# Substitutions in an antibody Fv directed at molybdopterin synthase

The target was the molybdopterin synthase catalytic subunit from Pentapetalae.

Target sequence: MNSEDKTLVEIVDENKQIELAKYINYVSAPQAGAIATFSGTTRDTFEGKTVVELRYEAYVPMAIRNLKSICSSARSSWDLHSIAVAHRVGLVPVGETSVFISVSATHRADALDACKFLIDEL

Starting Fv, numbered sequentially along each chain: VH: EVQLVQSGAEVKKPGASVKVSCKASGYVFLWHDMHWVRQAPGQGLEWIGGIDAGNGDTFYRRKFQGRVTMTADTSTSTVYMELSSLRSEDTAVYYCARVGIFHPDAFGYWGQGTLVTVSS VL: DVQVTQSPSSLSASVGDRVTITCRSSQSAEDSNGNNLLSWYLHKPGKAPQLLIYEADDRRSGVPDRFSGSGSGTDFTLTISSLQPEDFATYYCQQYSGGTFTFGQGTKVEIK

Predicted structure:
């Protein structure tokens, strides 16, 4: 089975909130015993710069390609079922989700470790 | 794979300028600040400043303001640091270092370093 | 200005030893959300520094679990529970505060 077919990477318009359930549902499967998620929110501190201005349509395919490459690296290290990453562009209001990661695997250690890896690599 | 590849070693005389490059690959260049950190012989690490690759805004440690200029070229995914009015105490290995989206307070990726020697 | 001081400046140890390095700051590393913005790095001659710990106690993915960080506010500790041959290096703490990055002066861990 080609595990890369079960990777979803989306760039979400600044005028839309990330719909978390979509990405959790995407990685859900009967054979996956664990789902790990991480929601990166815009903090009220300056340390939390999660907003990126994409100079728009010309950069979206490159951003998707780079994010998929990082997801592929996670698959090389852990036995994963599905991965979903959503990244919202533009200015994201304080308290709203700017990046969401969802990873499923048969075993919780793989899901948690891969999610941690994605957090650290992004 | 995230990679930061820096330009080669430089030898300069006092009063000259040096421009070091850092070419990034393996990630979305515009999404991350790039910083510069140096280490003089026998000394510890010293942060110089950084640049927001997305908008070009720069942040310099006060000690270096007026002598340092950082720029980013989005077309080549390359950041430059230029240090002017060089002195012998500027002899150091200069590193570019990237912060993360979730951890902009820490340097997760580093270039290989560029030795800049300032001698008469 | 933030001042960050490490202790000791150097130490000698044997493989298998427990090593403790401290980092003290003149200003709290705690941000408005309660996170301690203090990181630890390993640096070997001829190589780039390597991030070990961020936010005082959060180990970076891929870093062995013999490395642990603790502390809050102005006082922090890096512990290596059982020193390995590859751990002989210089260690730095680094605080982020007010848009600036401040490194400690370093702690050299040498083979006994």
């Amino acid at each position: 089975m080609n595990s890369e077919d079960k990777t979803l990477v989306e760039i979400v318009d600044e005028n839309k909130q990330i719909e978390l359930a979509k990405y959790i549902n995407y990685v859900s499967a009967p054979q996956a015993g664990a789902i790990a998620t991480f929601s990166g929110t815009t903090r009220d501190t300056f340390e939390g710069k999660t907003v990126v201005e994409l100079r728009y349509e010309a950069y979206v395919p490159m951003a998707i390609r780079n994010l998929k490459s990082i997801c592929s690296s996670a698959r090389s290290s852990w036995d994963l079922h599905s991965i979903a990453v959503a990244h919202r562009v533009g200015l994201v209001p304080v308290g709203e989700t700017s990046v969401f990661i969802s990873v499923s695997a048969t075993h919780r250690a793989d899901a948690l470790d891969a999610c941690k890896f994605l957090i650290d690599e992004l | 794979e995230v990679q930061l590849v820096q330009s080669g070693a430089e030898v300069k005389k006092p009063g000259a300028s040096v421009k070091v490059s850092c070419k990034a690959s393996g990630y979305v260049f515009l999404w991350h600040d790039m910083h510069w950190v140096r280490q003089a012989p026998g000394q510890g690490l010293e942060w110089i400043g950084g640049i927001d690759a997305g908008n070009g805004d720069t942040f310099y440690r006060r000690k270096f303001q007026g002598r340092v200029t950082m720029t980013a070229d989005t077309s080549t995914s390359t950041v430059y640091m230029e240090l002017s009015s060089l002195r012998s105490e500027d002899t150091a290995v200069y590193y570019c270092a990237r912060v993360g989206i979730f951890h902009p307070d820490a340097f997760g990726y580093w270039g290989q370093g560029t030795l800049v020697t300032v001698s008469s | 200005d933030v001042q960050v001081t490490q202790s000791p400046s150097s130490l000698s140890a044997s493989v298998g030893d427990r090593v403790t390095i401290t980092c003290r700051s003149s200003q709290s590393a705690e941000d408005s959300n309660g996170n301690n913005l203090l990181s630890w790095y390993l640096h070997k001659p001829g190589k780039a520094p390597q991030l070990l710990i961020y936010e005082a106690d959060d180990r970076r993915s891929g870093v062995p679990d013999r490395f642990s960080g603790s502390g809050s506010g102005t006082d922090f500790t890096l512990t290596i529970s059982s020193l390995q041959p590859e751990d002989f290096a210089t260690y730095y703490c680094q605080q982020y505060s007010g848009g600036t990055f401040t490194f400690g002066q370093g702690t050299k861990v040498e083979i006994k």

All structures and changes in binding were computed, and none was checked by experiment.

## The VH loops and VL CDR-L1 and CDR-L2

The first variant combined VH Asp33Tyr, His103Phe and Pro104Glu. In the parent, Asp33 formed a salt bridge with target Lys49, His103 rested against target Ile119, and Pro104 had no lasting contact. The result was a predicted loss, and the parent was kept. The variant could not be placed reliably on the target, so removal of the charge pair was only one possible cause.

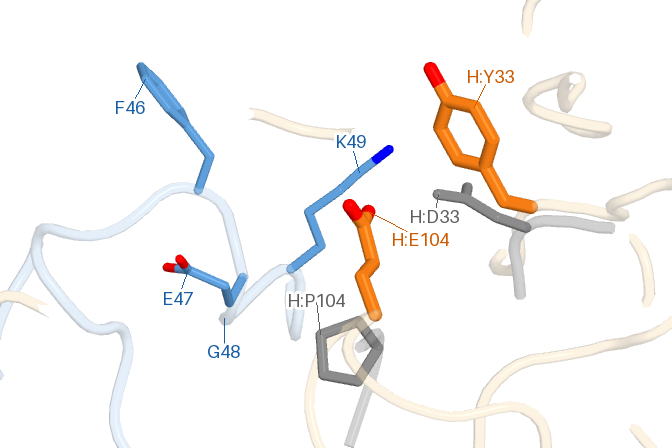
VH Pro104Glu and Asp33Tyr overlaid on the parent's pose, with old side chains gray, new ones orange, and target Phe46, Glu47, Gly48 and Lys49 blue. The close-ups each come from a single predicted structure, whose polar contacts are dashed; some don't hold up in repeat predictions, and the text doesn't count them.

VH Trp31Asn was paired with VH Ile101Ser. Trp31 of CDR-H1 lay against target Ile11, Val52, Leu54, Ala63, Leu67 and His87, while Ile101 of CDR-H3 touched target Thr50 and Leu122. The pair was computed to be unfavorable and was dropped. No dependable binding mode emerged, but small polar side chains would probably cover these largely nonpolar surfaces poorly.

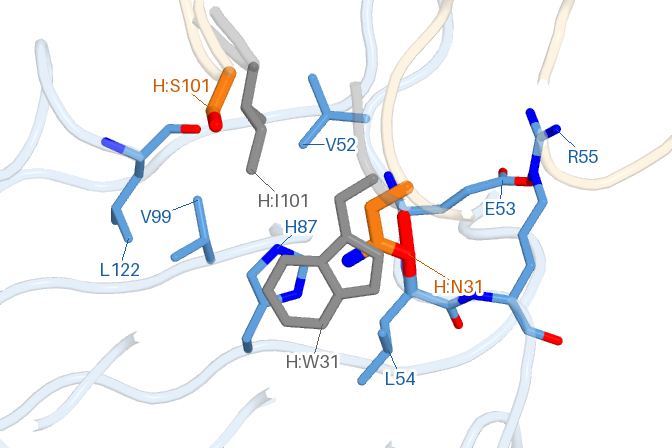
VH Trp31Asn and Ile101Ser with target Val52, Leu54, His87, Val99 and Leu122.

VH Ile101Pro came with VL Asn35Asp. Ile101 shared a main-chain hydrogen bond with target Leu122, and Asn35 only grazed target Arg43. A predicted loss left the parent in place. The new contacts were uncertain, although proline has no amide hydrogen and restricts the backbone, either of which could have disturbed the bond to Leu122.

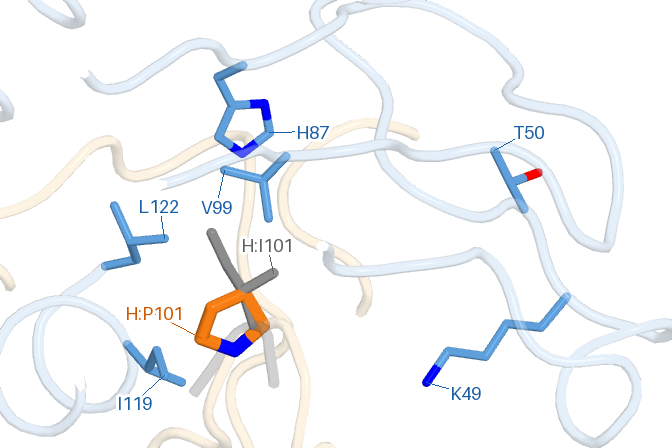
VH Ile101Pro near target Thr50, His87, Ile119 and Leu122.

In VL, Asp31Tyr and Ser61Trp were made together. Asp31 paired with target Arg43 and touched target Thr45. Ser61 sat against target Lys116, Phe117 and Asp120, bonding to the last through its backbone. This variant was computed to be unfavorable and was discarded. Its position on the target was unresolved, leaving a lost salt bridge and crowding by tryptophan as plausible explanations.

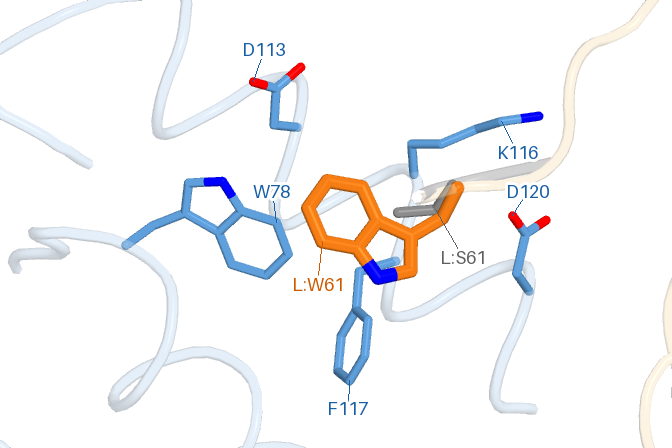
VL Ser61Trp beside target Trp78, Lys116, Phe117 and Asp120.

## CDR-H3 and the target helix ending at Leu122

VH Gly54Ala and Gly108Asn added side chains to CDR-H2 and CDR-H3. Gly54 had brushed target Arg55, and Gly108 had no persistent partner. The outcome was a predicted gain, and this variant became the parent. Ala54 met target Val52, and Asn108 hydrogen-bonded to the backbone of target Asp120 and Leu122, while VH His32 lost its bond to Leu122. The last turn of a helix leaves carbonyl groups unpaired, which probably suited the asparagine amide, though the two substitutions were not tested separately.

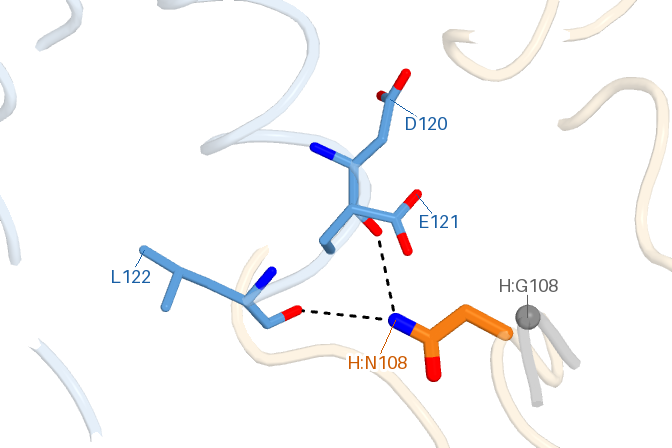
VH Gly108Asn with target Asp120, Glu121 and Leu122.

VL Tyr54Ser and Ser61Phe followed. Tyr54, a framework residue, hydrogen-bonded to target Lys116 and Asp120, on the same stretch of helix that Ser61 touched. A large loss was predicted, and neither substitution was kept. Ser54 fell out of contact, and Phe61 leaned on target Trp78 and Phe117 without the backbone bond to Asp120. VH Arg98 and Ile101 also lost bonds to target Glu121 and Leu122, respectively, suggesting that the disturbance spread across both chains.

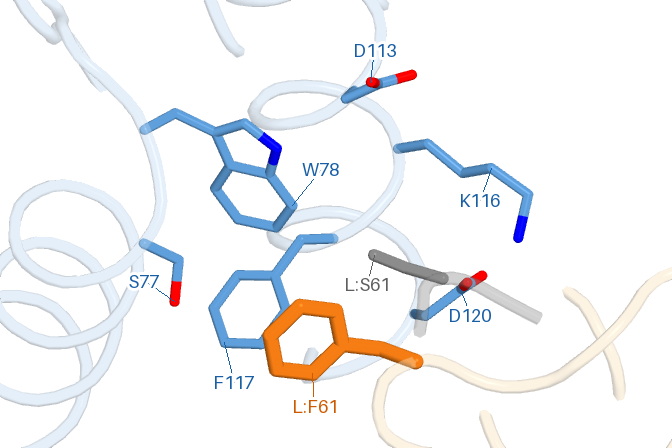
VL Ser61Phe near target Trp78, Lys116, Phe117 and Asp120.

VH Ile101Leu, Phe102Ile and His103Phe altered consecutive CDR-H3 residues. Ile101 held target Leu122, and His103 lay at the edge of target Ile119 and Asp120. Phe102 occupied a hydrophobic site formed by target Phe38, Gly40, Val99, Ile101, Ile119 and Leu122. Predicted binding was essentially unchanged, so the parent stayed. Leu101 kept the main-chain bond and added target His87, and Phe103 met target Asp120, but Ile102 reached only target Phe38, Val99 and Ile119. Better packing on either side may have offset a less completely filled site.

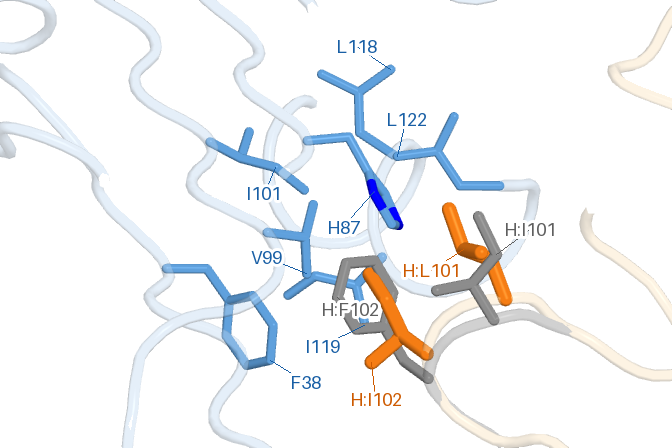
VH Phe102Ile and Ile101Leu among target Phe38, His87, Val99, Ile119 and Leu122.

The next variant carried VH Trp31Leu and Arg98Ile. Trp31 covered the patch around target Ile11, Ala63, Leu67 and His87, and Arg98 bonded to the backbone of target Glu121 and Leu122. The combination was computed to be unfavorable and was set aside. Leu31 retained only His87, and Ile98 made no stable contact. Hydrophobic character alone apparently could not replace the breadth of the indole, the hydrogen-bond donors of arginine, or both.

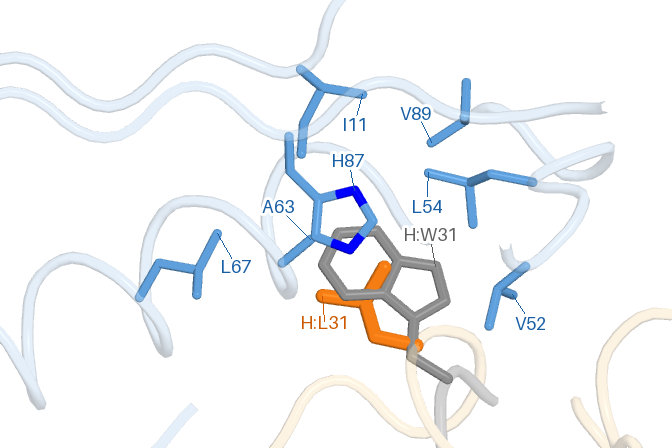
VH Trp31Leu with target Ile11, Leu54, Ala63, Leu67 and His87.

VH Gly100Asn, Ile101Leu and Ala106Val were introduced together. Gly100 made glancing contact with target Leu122, Ile101 packed and bonded there, and Ala106 had no regular partner. With a predicted gain, all three passed into the new parent. Asn100 hydrogen-bonded to the backbone of target Ile119, Asp120 and Leu122, whereas Leu101 preserved the earlier contacts and Val106 added none. Further capping of the helix was the likeliest reason, although it was not isolated. Elsewhere, VH Trp31 exchanged target Leu54 for Ala58, VH Leu30 left target Tyr59, and VH Asp33 lost its salt bridge.

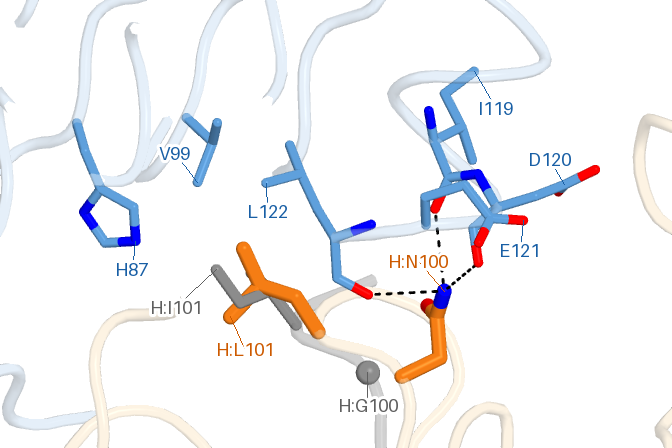
VH Ile101Leu and Gly100Asn beside target Ile119, Asp120, Glu121 and Leu122.

## CDR-H2, CDR-H1 and the base of CDR-H3

VH Asp52Asn and Asp57Glu changed CDR-H2 residues that had no sustained target contact in this parent. The computed effect was neutral, and the parent was retained. Neither new residue engaged the target, consistent with tolerance of conservative changes at these positions.

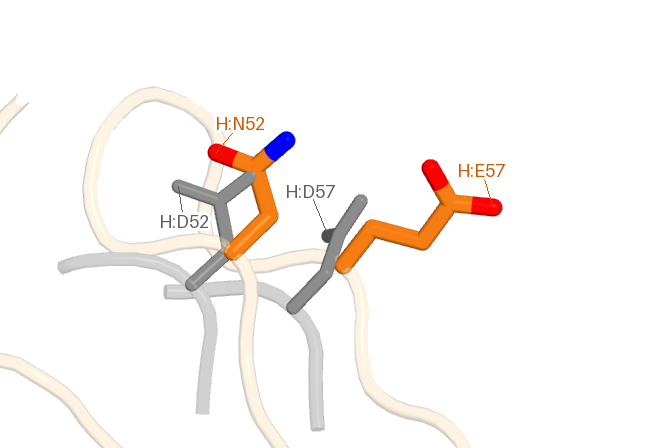
VH Asp52Asn and Asp57Glu, with no target residue near enough to be drawn.

VH Val28His was combined with VH Arg98Tyr. Val28 rested on target Ala63, and Arg98 still bonded to the backbone of target Glu121 and Leu122. The variant was computed to be strongly unfavorable and was rejected. Modelling gave no trustworthy arrangement of the complex. Both variants lacking Arg98 had now fared worse, suggesting a role for its hydrogen bonds, but each carried a second substitution.

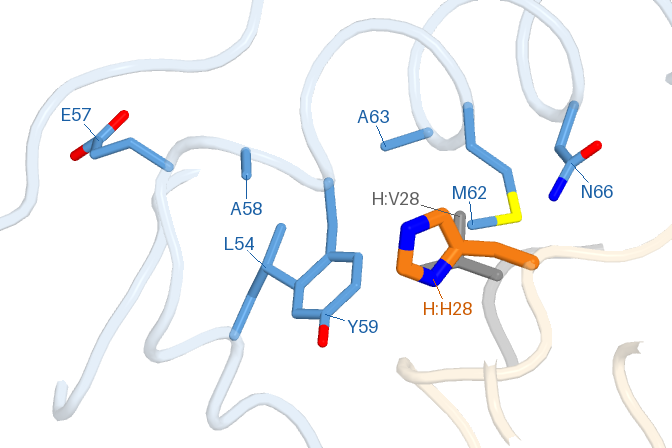
VH Val28His near target Tyr59, Met62, Ala63 and Asn66.

## The charged helix face and the hydrophobic surfaces

VL Tyr54Val and Arg60Ser replaced residues that both lay against target Asp120. Tyr54 also hydrogen-bonded to it and to target Lys116, and Arg60 formed a salt bridge with target Glu121. The predicted loss was large, and the parent stood. Val54 no longer reached the target, Ser60 only skimmed it, and VH Phe102 and Asn108 lost some of their contacts. A new salt bridge between VL Glu55 and target Arg43 evidently did not compensate. The shorter side chains probably left the helix poorly supported.

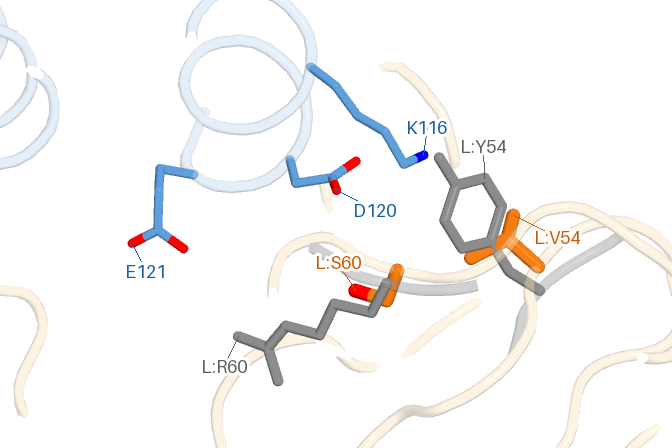
VL Arg60Ser and Tyr54Val with target Lys116, Asp120 and Glu121.

VH Asn100Lys and Phe102Met changed the asparagine at the helix end and the ring lying among target Phe38, Val99, Ile101, Ile119 and Leu122. This pair was computed to be highly unfavorable and was not carried forward. Lys100 gained a salt bridge with target Asp120 but kept a backbone bond only to Ile119. Met102 moved toward target Thr41 and Ser98, retaining only Val99. New polar contacts also appeared at target Arg43 and Asp44, yet these additions seemingly mattered less than capping the helix and filling the hydrophobic site.

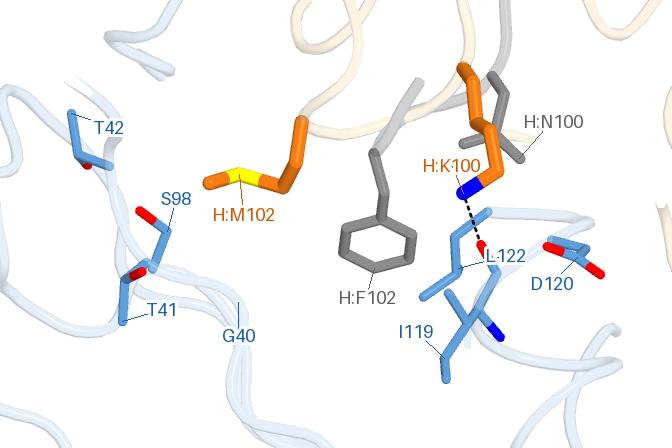
VH Phe102Met and Asn100Lys among target Thr41, Ser98, Ile119, Asp120 and Leu122.

VH Trp31His was made alongside VL Tyr96Lys. In this parent, Trp31 touched target Ile11, Tyr56, Ala58, Ala63, Leu67 and His87 and bonded to the backbone of target Glu57. Tyr96 of CDR-L3 lay against target Glu47. A large predicted loss followed, and the parent was kept. His31 packed and hydrogen-bonded only with target His87, and Lys96 formed no lasting pair with Glu47. As with asparagine and leucine, histidine was probably too small for the patch, although removal of the tyrosine may have contributed.

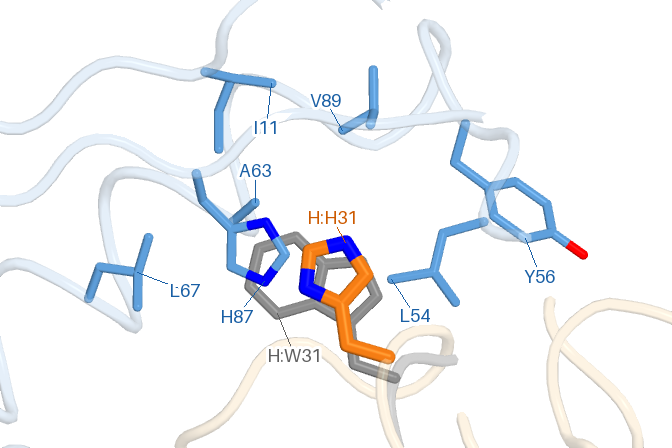
VH Trp31His with target Ile11, Tyr56, Ala63, Leu67 and His87.

VH His103Phe was paired with VL Glu30Leu. His103 made marginal contact with target Ile119, and Glu30 had no consistent partner. The variant was computed to be favorable, and both substitutions were adopted. Phe103 settled against Ile119, while Leu30 stayed clear of the target. Improved nonpolar packing was a reasonable explanation, but an indirect effect of removing the VL charge could not be excluded. His103Phe had earlier appeared in an unfavorable variant and a neutral one, so any benefit may have been masked there or depended on the parent.

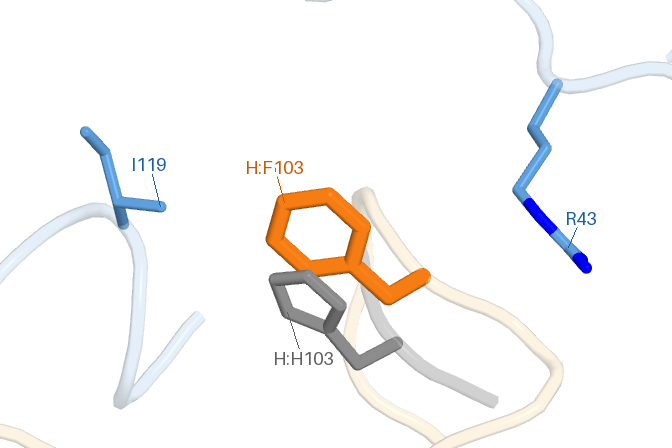
VH His103Phe near target Arg43 and Ile119.

## The whole interface

The best design overall was: VH: EVQLVQSGAEVKKPGASVKVSCKASGYVFLWHDMHWVRQAPGQGLEWIGGIDAANGDTFYRRKFQGRVTMTADTSTSTVYMELSSLRSEDTAVYYCARVNLFFPDVFNYWGQGTLVTVSS VL: DVQVTQSPSSLSASVGDRVTITCRSSQSALDSNGNNLLSWYLHKPGKAPQLLIYEADDRRSGVPDRFSGSGSGTDFTLTISSLQPEDFATYYCQQYSGGTFTFGQGTKVEIK

It carried VH Gly54Ala, Gly100Asn, Ile101Leu, His103Phe, Ala106Val and Gly108Asn, together with VL Glu30Leu. Its predicted gain over the starting Fv was large, and its interface was modelled with moderate confidence.

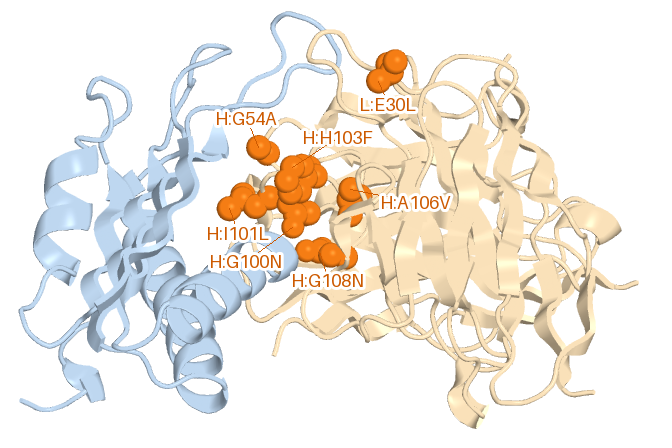
The final complex, with the target pale blue, the Fv pale orange and side chains that differ from the start as orange spheres.

Because substitutions always came in groups, preferences at single positions remained inferences. The predictions favored hydrogen-bond donors around the backbone of target Ile119 to Leu122, where the sequence shown ends, supplied by VH Arg98, Asn100 and Asn108. Beside them, they favored nonpolar CDR-H3 residues: leucine or isoleucine at VH 101 with its main-chain bond intact, and phenylalanine at VH 102 and 103, although isoleucine at 102 was tolerated in one combination. The broad ring of VH Trp31 suited the patch at target Ala63, Leu67 and His87. The charged face at target Lys116, Asp120 and Glu121 was best matched by VL Tyr54, Arg60 and a small Ser61. The predictions disfavored variants with smaller residues at VH 31, loss of VH Arg98, serine or proline at VH 101, lysine at VH 100 together with methionine at 102, shortened side chains at VL 54 and 60, or bulky aromatics at VL 61.